# Changing an antibody Fv against the NAD/NADP transhydrogenase alpha subunit

Target sequence, from the NAD/NADP transhydrogenase alpha subunit: MPAMNFIVCWPDGSKDICYSPSTAISNHLQTGHDYRVEEFVLLATRALDEASERVKAKFGYYCSSAMDQFAAITLKARQFSAEQTVIVESIHAAEA

Starting antibody Fv: VH: QITLKESGPTLVKPTQTLTLTCTVSGFSLTHYLVHWIRQPPGKALEWLGVILEPRRKRYNAAFMSRLTITKDNSKNQVVLTMNNMDPVDTATYYCARDMAYDGKFLYWGQGTLVTVSS VL: DIQMTQSPSSLSASVGDRVTITCKASQDIGDELAWYQQKPGKAPKLLIYDASTRATGVPDRFSGSGYGTDFTFTISSLQPEDIATYFCQQDYEIPFTFGQGTKLEIK

Folding the sequences together gives this model.
């Protein structure tokens, strides 16, 4: 399973290139969909947690990259109200 | 462009300590794992170990007593240290990037042959 | 540790032949098996992962199948550039382990 990037456009027009260590993000988020900030954070959290559990199963440790991405999303989301809109612009394999 | 390159001594005497550095570019060590794998001449590849974080390391039990892997994310370096080298440790040493925390090795360094002899 | 046993250890075939190499795991590993090509003096190249998925850019003549303990790697029509050693690797659990390799030569 390849690692994934997903590009997030925040309510202020800023964009972040986010990382997931597995394809789980594609099962929880759709490109081009207008998410409420609150809903986006919930779905992204579920996807990153699923990815991190896979790492733990194989290596015995939770994935720090998934935890860091979750923390970054959570921190960024605090700049906006829960009902503002976030768009996932793309989800693709995180190869160079 | 994703690259990995092993550097260090190519000749080591028995009982000495081997130190190899893997220098990477085109990806972040905070997002991807780099493993150490070796191949004795004419033999199967042997997985040595991986570092996730400074205190989160997994080593092949066969080498665990002699092996240390460290990394510096800001220098893009992953360092293998193997103590008490023996002629049977003669091998080509590779660093390889994991695809997605799954033990699938899509990107490899060119490898460096380390010969252990008197 | 999971032992990976390949057969044959060496193989000679003609251009255009169908080539089959097998790999057996000492325990059930599901589909957690990869196939690599290694040419002399070069690093391994990942061809197949998850038993049957071709890595990006790998020609269609390379394929893999199997589940559990018995796995097969096939080159449907051998080409001159396919001279190499081929080996399997399990990624089900650490330590990740590799088959001893099959040296493929062209007659």
């Amino acid at each position: 399973m390849p690692a994934m990037n997903f590009i997030v456009c925040w309510p202020d027009g800023s964009k972040d290139i986010c990382y997931s260590p597995s394809t789980a993000i594609s099962n929880h988020l759709q490109t081009g969909h207008d998410y409420r900030v609150e809903e986006f954070v919930l779905l992204a959290t579920r996807a990153l947690d699923e990815a991190s559990e896979r790492v733990k199963a194989k290596f015995g440790y939770y994935c720090s990259s998934a935890m860091d991405q979750f923390a970054a999303i959570t921190l960024k989301a605090r700049q906006f109200s829960a009902e503002q809109t976030v768009i996932v612009e793309s989800i693709h394999a995180a190869e160079a | 462009q994703i690259t990995l390159k092993e550097s260090g001594p190519t000749l080591v005497k028995p009982t000495q300590t081997l130190t190899l550095t893997c220098t990477v570019s085109g990806f972040s060590l905070t997002h991807y794992l780099v493993h150490w794998i070796r191949q004795p001449p004419g033999k199967a590849l042997e997985w040595l170990g991986v570092i996730l974080e400074p205190r989160r390391k997994r080593y092949n039990a066969a080498f665990m007593s002699r092996l240390t892997i460290t990394k510096d994310n800001s220098k893009n370096q992953v360092v293998l240290t193997m103590n008490n080298m023996d002629p049977v440790d003669t091998a080509t040493y590779y660093c390889a990037r994991d695809m997605a925390y799954d033990g699938k090795f899509l990107y490899w360094g060119q490898g460096t042959l380390v010969t252990v002899s008197s | 540790d999971i032992q990976m046993t390949q057969s044959p250890s060496s193989l000679s075939a003609s251009v255009g032949d169908r080539v089959t190499i097998t790999c057996k795991a000492s325990q059930d590993i599901g589909d957690e098996l990869a196939w690599y090509q290694q040419k002399p003096g070069k690093a391994p190249k990942l061809l197949i992962y998850d038993a049957s998925t071709r890595a990006t850019g790998v020609p269609d003549r390379f394929s893999g199948s199997g589940y559990g303990t018995d796995f097969t790697f096939t080159i449907s029509s051998l080409q001159p550039e396919d001279i190499a050693t081929y080996f399997c690797q399990q990624d089900y659990e650490i330590p990740f382990t590799f088959g001893q390799g099959t040296k493929l030569e062209i007659k």

The site combined helical target residues, including Lys58, Phe59 and Ser65, with the intervening loop, the region around Tyr19 and both ends of the target chain. In the starting design, target Phe59 lay among heavy Leu33, His35, Val50 and Leu52 and light Ile94 and Phe96. Target Lys58 formed a salt bridge with light Glu32.

Antibody residues are labelled heavy or light and numbered sequentially along each chain, and CDR denotes a complementarity-determining loop. All structures and outcomes described here were predicted by computation, and none was measured.

## Trial 1: heavy Arg97→Tyr/Leu106→Asp

Heavy Arg97→Tyr/Leu106→Asp was predicted to weaken binding to the target. In CDR-H3, heavy Arg97 had formed a salt bridge with target Glu95, while heavy Leu106 had no stable contact. The variant could not be placed reliably, so loss of the charge pair was only a possible explanation. The starting design remained the parent sequence, the best so far and the basis for the next trial.

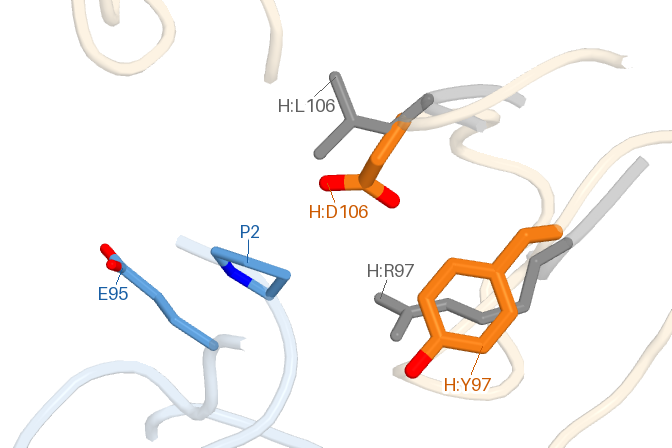
Heavy Arg97→Tyr/Leu106→Asp near target Pro2 and Glu95, with old side chains in gray, new ones in orange and target residues in blue. In every panel, a dashed line is a polar contact in that particular model; a bond that most other predictions lack is treated as absent in the text.

## Trial 2: heavy His31→Met/Tyr107→Thr

With heavy His31→Met/Tyr107→Thr, predicted affinity showed no real departure from the parent sequence. In CDR-H1, methionine preserved the histidine's packing and backbone hydrogen bond with target Tyr19. In CDR-H3, threonine gave up the tyrosine's hydrogen bond to target Glu95, while heavy Asp102 gained a salt bridge with target Arg54. The loss and gain may have offset each other. Neither change was kept.

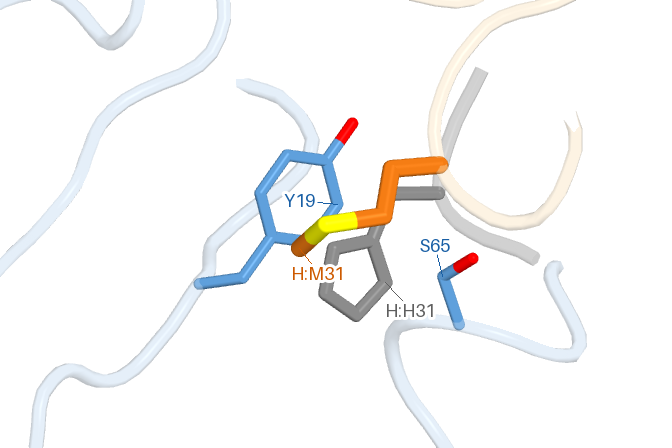
Heavy His31→Met beside target Tyr19 and Ser65.

## Trial 3: heavy Leu33→Phe/Tyr101→Leu

Heavy Leu33→Phe/Tyr101→Leu was a large loss for predicted binding. Heavy Leu33 had rested against target Phe59, and heavy Tyr101, in CDR-H3, against target Pro21, Val55 and Cys63. No dependable model of the new complex emerged. The bulkier phenylalanine may have crowded its neighbours, or leucine may have covered the tyrosine's nonpolar patch poorly. Both changes were discarded.

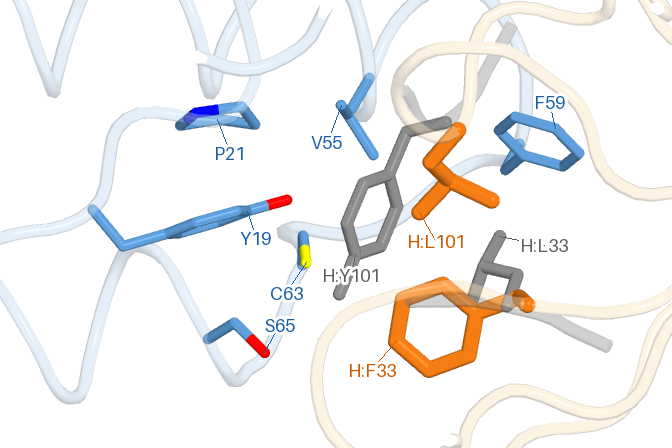
Heavy Leu33→Phe/Tyr101→Leu with target Pro21, Val55, Phe59 and Cys63.

## Trial 4: heavy Arg58→Ile

After heavy Arg58→Ile, the modelled strength of the interaction was essentially undisturbed. This CDR-H2 arginine had hydrogen-bonded to the backbone of target Phe59 and leaned on target Tyr61. Isoleucine packed against both aromatic residues, suggesting that nonpolar contact could stand in for the hydrogen bond. The parent sequence was retained.

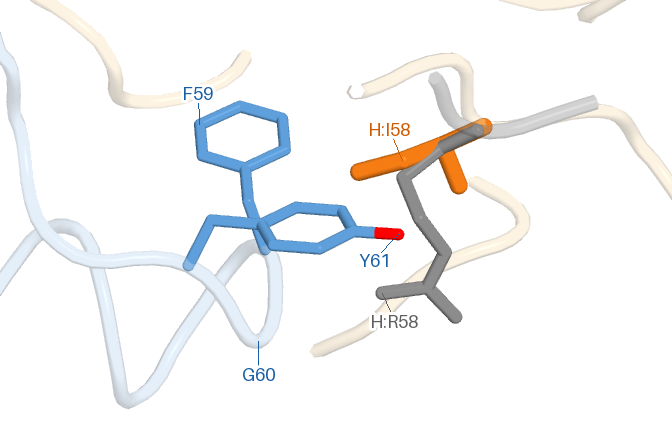
Heavy Arg58→Ile beside target Phe59, Gly60 and Tyr61.

## Trial 5: light Ile94→Val

Light Ile94→Val yielded a binder predicted to grip the target more firmly than the parent sequence. Valine, one carbon smaller, still touched target Phe59 from CDR-L3. Nearby, light Asp91 gained a salt bridge with target Lys58, and heavy Asp102 came against target Met1. The smaller side chain may have let the surrounding loops settle more favorably. The change was carried forward.

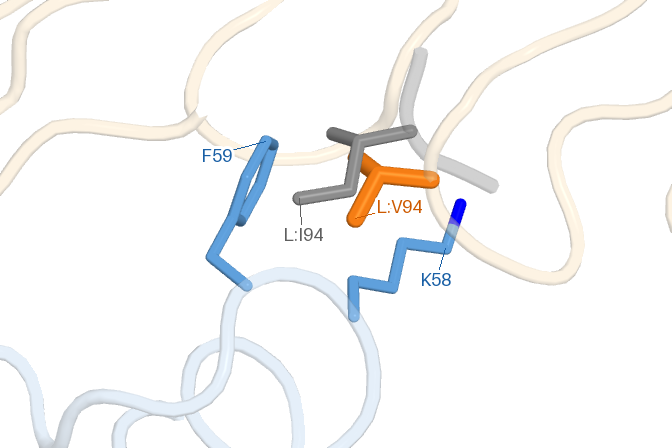
Light Ile94→Val beside target Lys58 and Phe59.

## Trial 6: heavy Tyr32→Phe/Ala100→Gly

Heavy Tyr32→Phe/Ala100→Gly strengthened computed binding. Heavy Tyr32 had contacted target Ala3 and Ala94 and hydrogen-bonded to the latter's backbone. Lacking the hydroxyl, phenylalanine lay along target Ala94, Glu95 and Ala96. Heavy Ala100 had packed against target Pro2 and Ala3, whereas glycine only grazed Ala3.

Elsewhere, heavy Phe27 reached target Ala96, and heavy Arg97 bonded to the backbone of target Glu95. Heavy Met99 left target Met1 but formed a backbone-to-backbone hydrogen bond with target Ala3. Together, the smaller residues seemed to accommodate the target's chain ends better, and both entered the parent sequence.

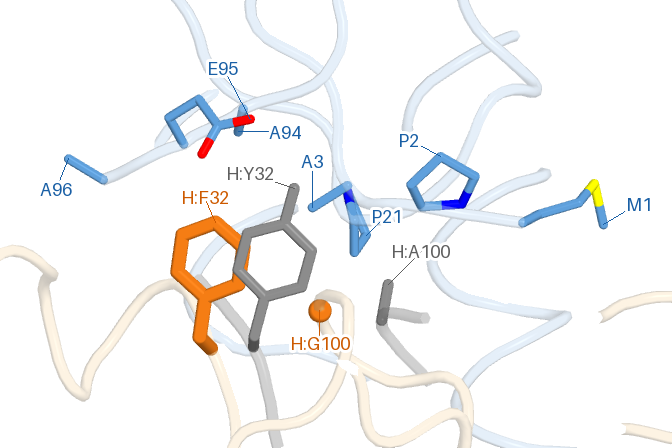
Heavy Tyr32→Phe/Ala100→Gly with target Pro2, Ala3, Ala94, Glu95 and Ala96.

## Trial 7: heavy His31→Tyr/Met99→Tyr

With heavy His31→Tyr/Met99→Tyr, predicted affinity declined from that of the parent sequence. Both tyrosines preserved the existing contacts, with heavy Tyr31 also reaching target Ser65 and heavy Tyr99 reaching target Met1. However, heavy Asp102 lost a salt bridge with target Lys58, which may have outweighed the extra packing. The pair was dropped.

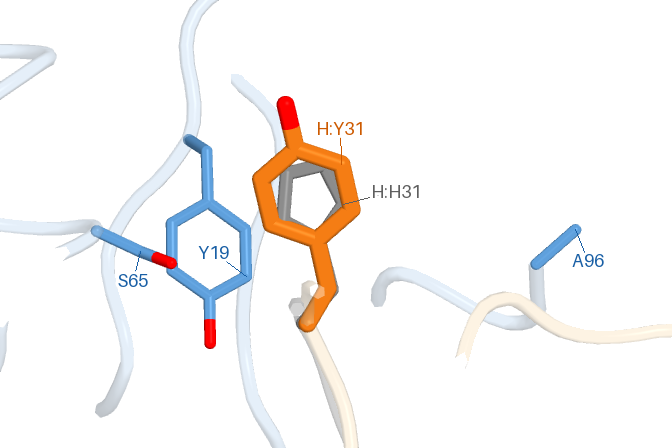
Heavy His31→Tyr beside target Tyr19, Ser65 and Ala96.

## Trial 8: heavy Arg58→Tyr/Tyr101→Phe

Heavy Arg58→Tyr/Tyr101→Phe was a severe loss for modelled binding. Heavy Arg58 had engaged target Phe59 and Tyr61, and heavy Tyr101 had covered target Pro21, Val55 and Cys63. The variant's placement was too uncertain to reveal new contacts. Because heavy position 58 had tolerated isoleucine, the lost charge seemed a less likely cause than the new ring there or the missing hydroxyl at heavy position 101. Neither change was adopted.

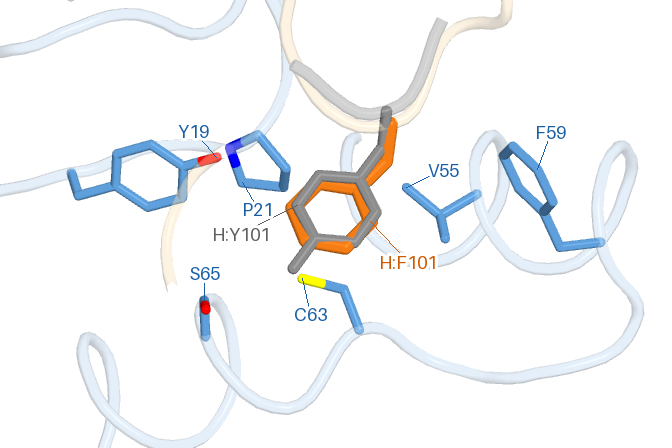
Heavy Tyr101→Phe among target Pro21, Val55, Cys63 and Ser65.

## Trial 9: heavy Phe32→Ile/Glu53→Tyr

Heavy Phe32→Ile/Glu53→Tyr greatly undermined the predicted interaction. Where phenylalanine had lain along the target's C terminus, isoleucine merely brushed Glu95. In CDR-H2, heavy Glu53 had hydrogen-bonded to target Ser64. The tyrosine did so through its backbone, packed against target Ser64, Ser65 and Asp68, and also hydrogen-bonded to that aspartate.

New hydrogen bonds joined heavy Tyr101 to target Ser65 and light Val94 to target Lys58. Against this, heavy Phe27 left target Ala96, and heavy Thr30 and Lys57 lost backbone bonds to target Ser65 and Tyr61, respectively. The binder appeared to have shifted at the expense of established contacts, and the parent sequence stood.

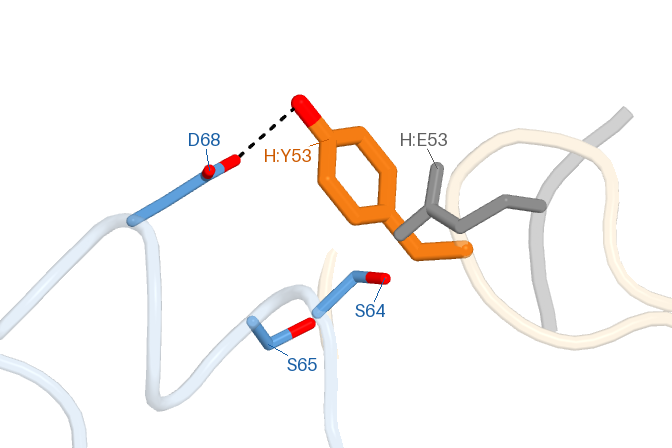
Heavy Glu53→Tyr near target Ser64, Ser65 and Asp68, with the old binder superimposed on the new pose.

## Trial 10: heavy Met99→Leu/light Tyr92→Asp

Heavy Met99→Leu/light Tyr92→Asp gave a binder expected to hold the target more firmly than the parent sequence. Leucine retained the methionine's packing against target Pro2 and backbone bond with target Ala3. Light position 92 only skimmed target Lys58 before and after, and light Val94 lost contact with target Phe59. The contacts did not explain the gain, although extra negative charge near the lysine could have helped. Both changes were kept.

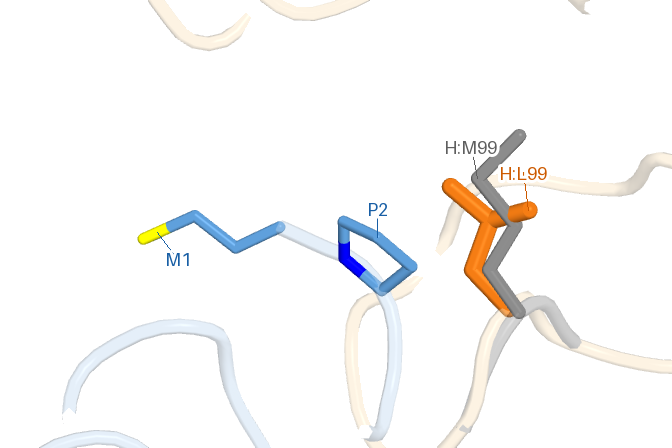
Heavy Met99→Leu beside target Met1 and Pro2.

## Trial 11: heavy Phe27→Met/Asp102→Tyr

Heavy Phe27→Met/Asp102→Tyr sharply weakened predicted binding. Heavy Phe27 had touched target Ala96, while heavy Asp102 had hydrogen-bonded to target Met1 and Lys58 and paired with the lysine's charge. The new complex could not be modelled with confidence. A bulky, neutral tyrosine could not have supplied that salt bridge, though the methionine may also have contributed. The changes were set aside.

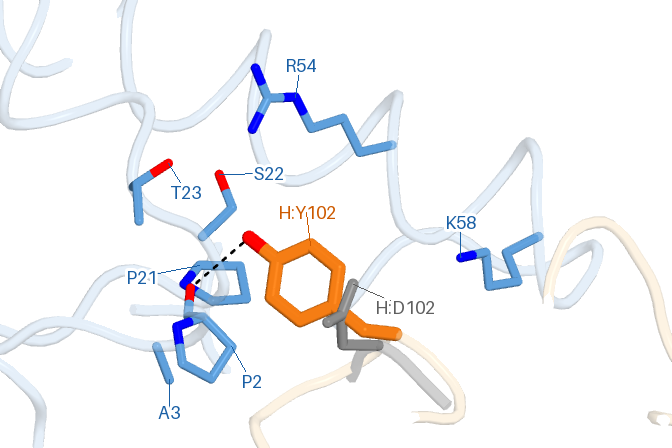
Heavy Asp102→Tyr near target Pro2, Arg54 and Lys58.

## Trial 12: heavy Lys57→Pro/Leu106→Glu

With heavy Lys57→Pro/Leu106→Glu, computed affinity improved over the parent sequence. Heavy Lys57 had made only glancing contact with target Tyr61, whereas proline formed a backbone hydrogen bond to it, perhaps by restraining CDR-H2. Heavy position 106 still had no persistent target contact.

Heavy His31 gained a hydrogen bond to the backbone of target Ala96, while heavy Arg56 lost one to the backbone of target Tyr62 and heavy Arg58 left target Tyr61. Neither change could be credited alone, and both were carried forward.

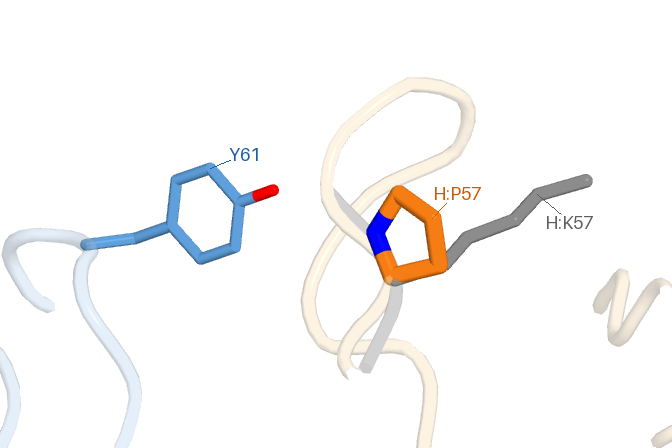
Heavy Lys57→Pro beside target Tyr61.

## Trial 13: heavy Arg97→Leu

Heavy Arg97→Leu was a major loss for predicted binding. Arginine had hydrogen-bonded to the backbone of target Glu95, which a leucine side chain could not do. As in trial 1, removing this arginine left no trustworthy bound structure, suggesting that it secured the target's C terminus or supported the shape of CDR-H3. The arginine stayed.

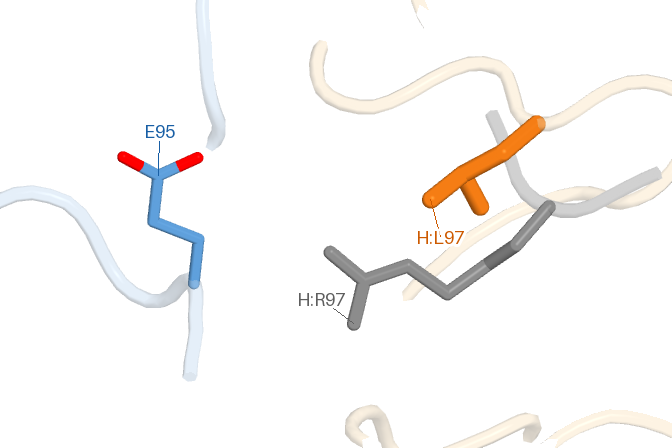
Heavy Arg97→Leu beside target Glu95.

## Trial 14: heavy Tyr101→Arg/Asp102→Gly

Owing to heavy Tyr101→Arg/Asp102→Gly, the modelled interaction was badly undermined. Arginine still lay against target Pro21, Val55 and Cys63, but brought a charge to that nonpolar patch. Glycine kept the backbone bond to target Lys58 while losing the salt bridge and the contacts with target Met1. Either effect could have been costly, despite light Val94 regaining target Phe59. The pair was rejected.

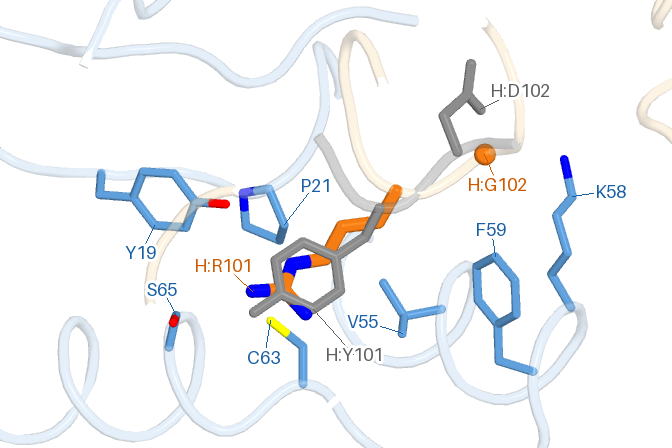
Heavy Tyr101→Arg/Asp102→Gly with target Pro21, Val55, Lys58 and Cys63.

## Trial 15: heavy Leu99→Met/Asp102→Thr

Heavy Leu99→Met/Asp102→Thr produced a binder predicted to grip less firmly than the parent sequence. Methionine matched the leucine's contacts with target Pro2 and Ala3. Threonine kept the backbone bond to target Lys58 but lost the salt bridge and the hold on target Met1, and heavy His31 lost its bond to target Ala96. This again suggested a role for the aspartate's charge, without isolating it. Neither change was kept.

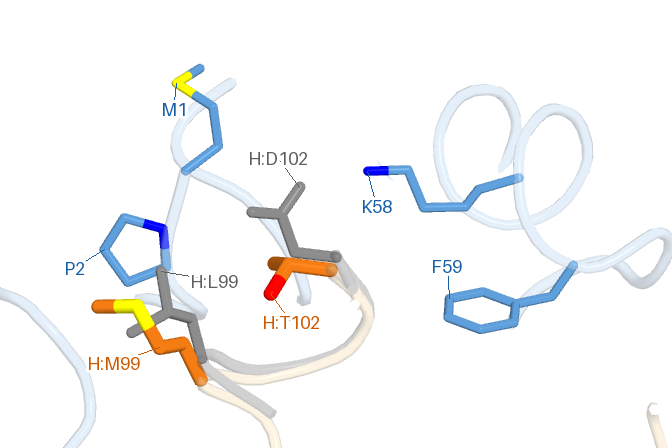
Heavy Leu99→Met/Asp102→Thr with target Met1, Pro2, Lys58 and Phe59.

## The final design and what the target favored

The best design came from trial 12 and was predicted to bind far better than the start, with a confidently modelled interface. It carried heavy Tyr32→Phe/Lys57→Pro/Met99→Leu/Ala100→Gly/Leu106→Glu and light Tyr92→Asp/Ile94→Val.

Final antibody Fv: VH: QITLKESGPTLVKPTQTLTLTCTVSGFSLTHFLVHWIRQPPGKALEWLGVILEPRRPRYNAAFMSRLTITKDNSKNQVVLTMNNMDPVDTATYYCARDLGYDGKFEYWGQGTLVTVSS VL: DIQMTQSPSSLSASVGDRVTITCKASQDIGDELAWYQQKPGKAPKLLIYDASTRATGVPDRFSGSGYGTDFTFTISSLQPEDIATYFCQQDDEVPFTFGQGTKLEIK

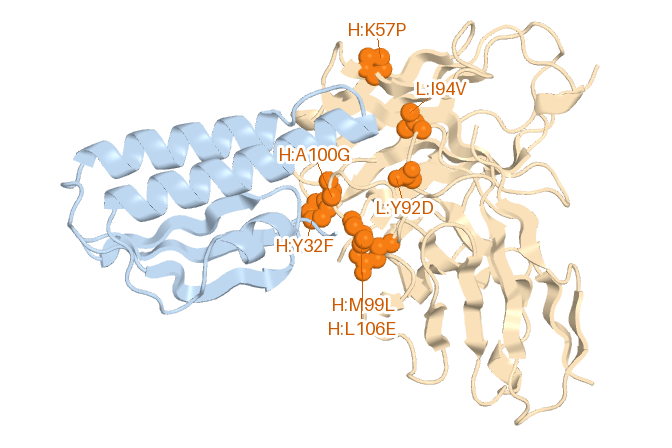
The whole final complex, with the target in pale blue, the binder in pale orange and side chains that differ from the start as orange spheres.

The predictions favored acidic side chains around target Lys58, supplied by heavy Asp102 and light Glu32 and Asp91. Target Phe59 remained in a largely nonpolar cradle of heavy Leu33, His35, Val50 and Leu52 and light Phe96, with valine preferred to isoleucine at light position 94. Heavy Tyr101 covered target Pro21, Val55 and Cys63. The target's C terminus was best served by heavy Arg97 and the rings of heavy Phe27 and Phe32, its N terminus by heavy Leu99 and a small Gly100, and its Tyr61 by heavy Pro57, although most of these preferences came from paired changes.

The predictions argued most directly against replacing heavy Arg97. They also disfavored every variant that replaced heavy Tyr101 or Asp102, and every pair that put a tyrosine or phenylalanine at a new position, even when the ring added contacts.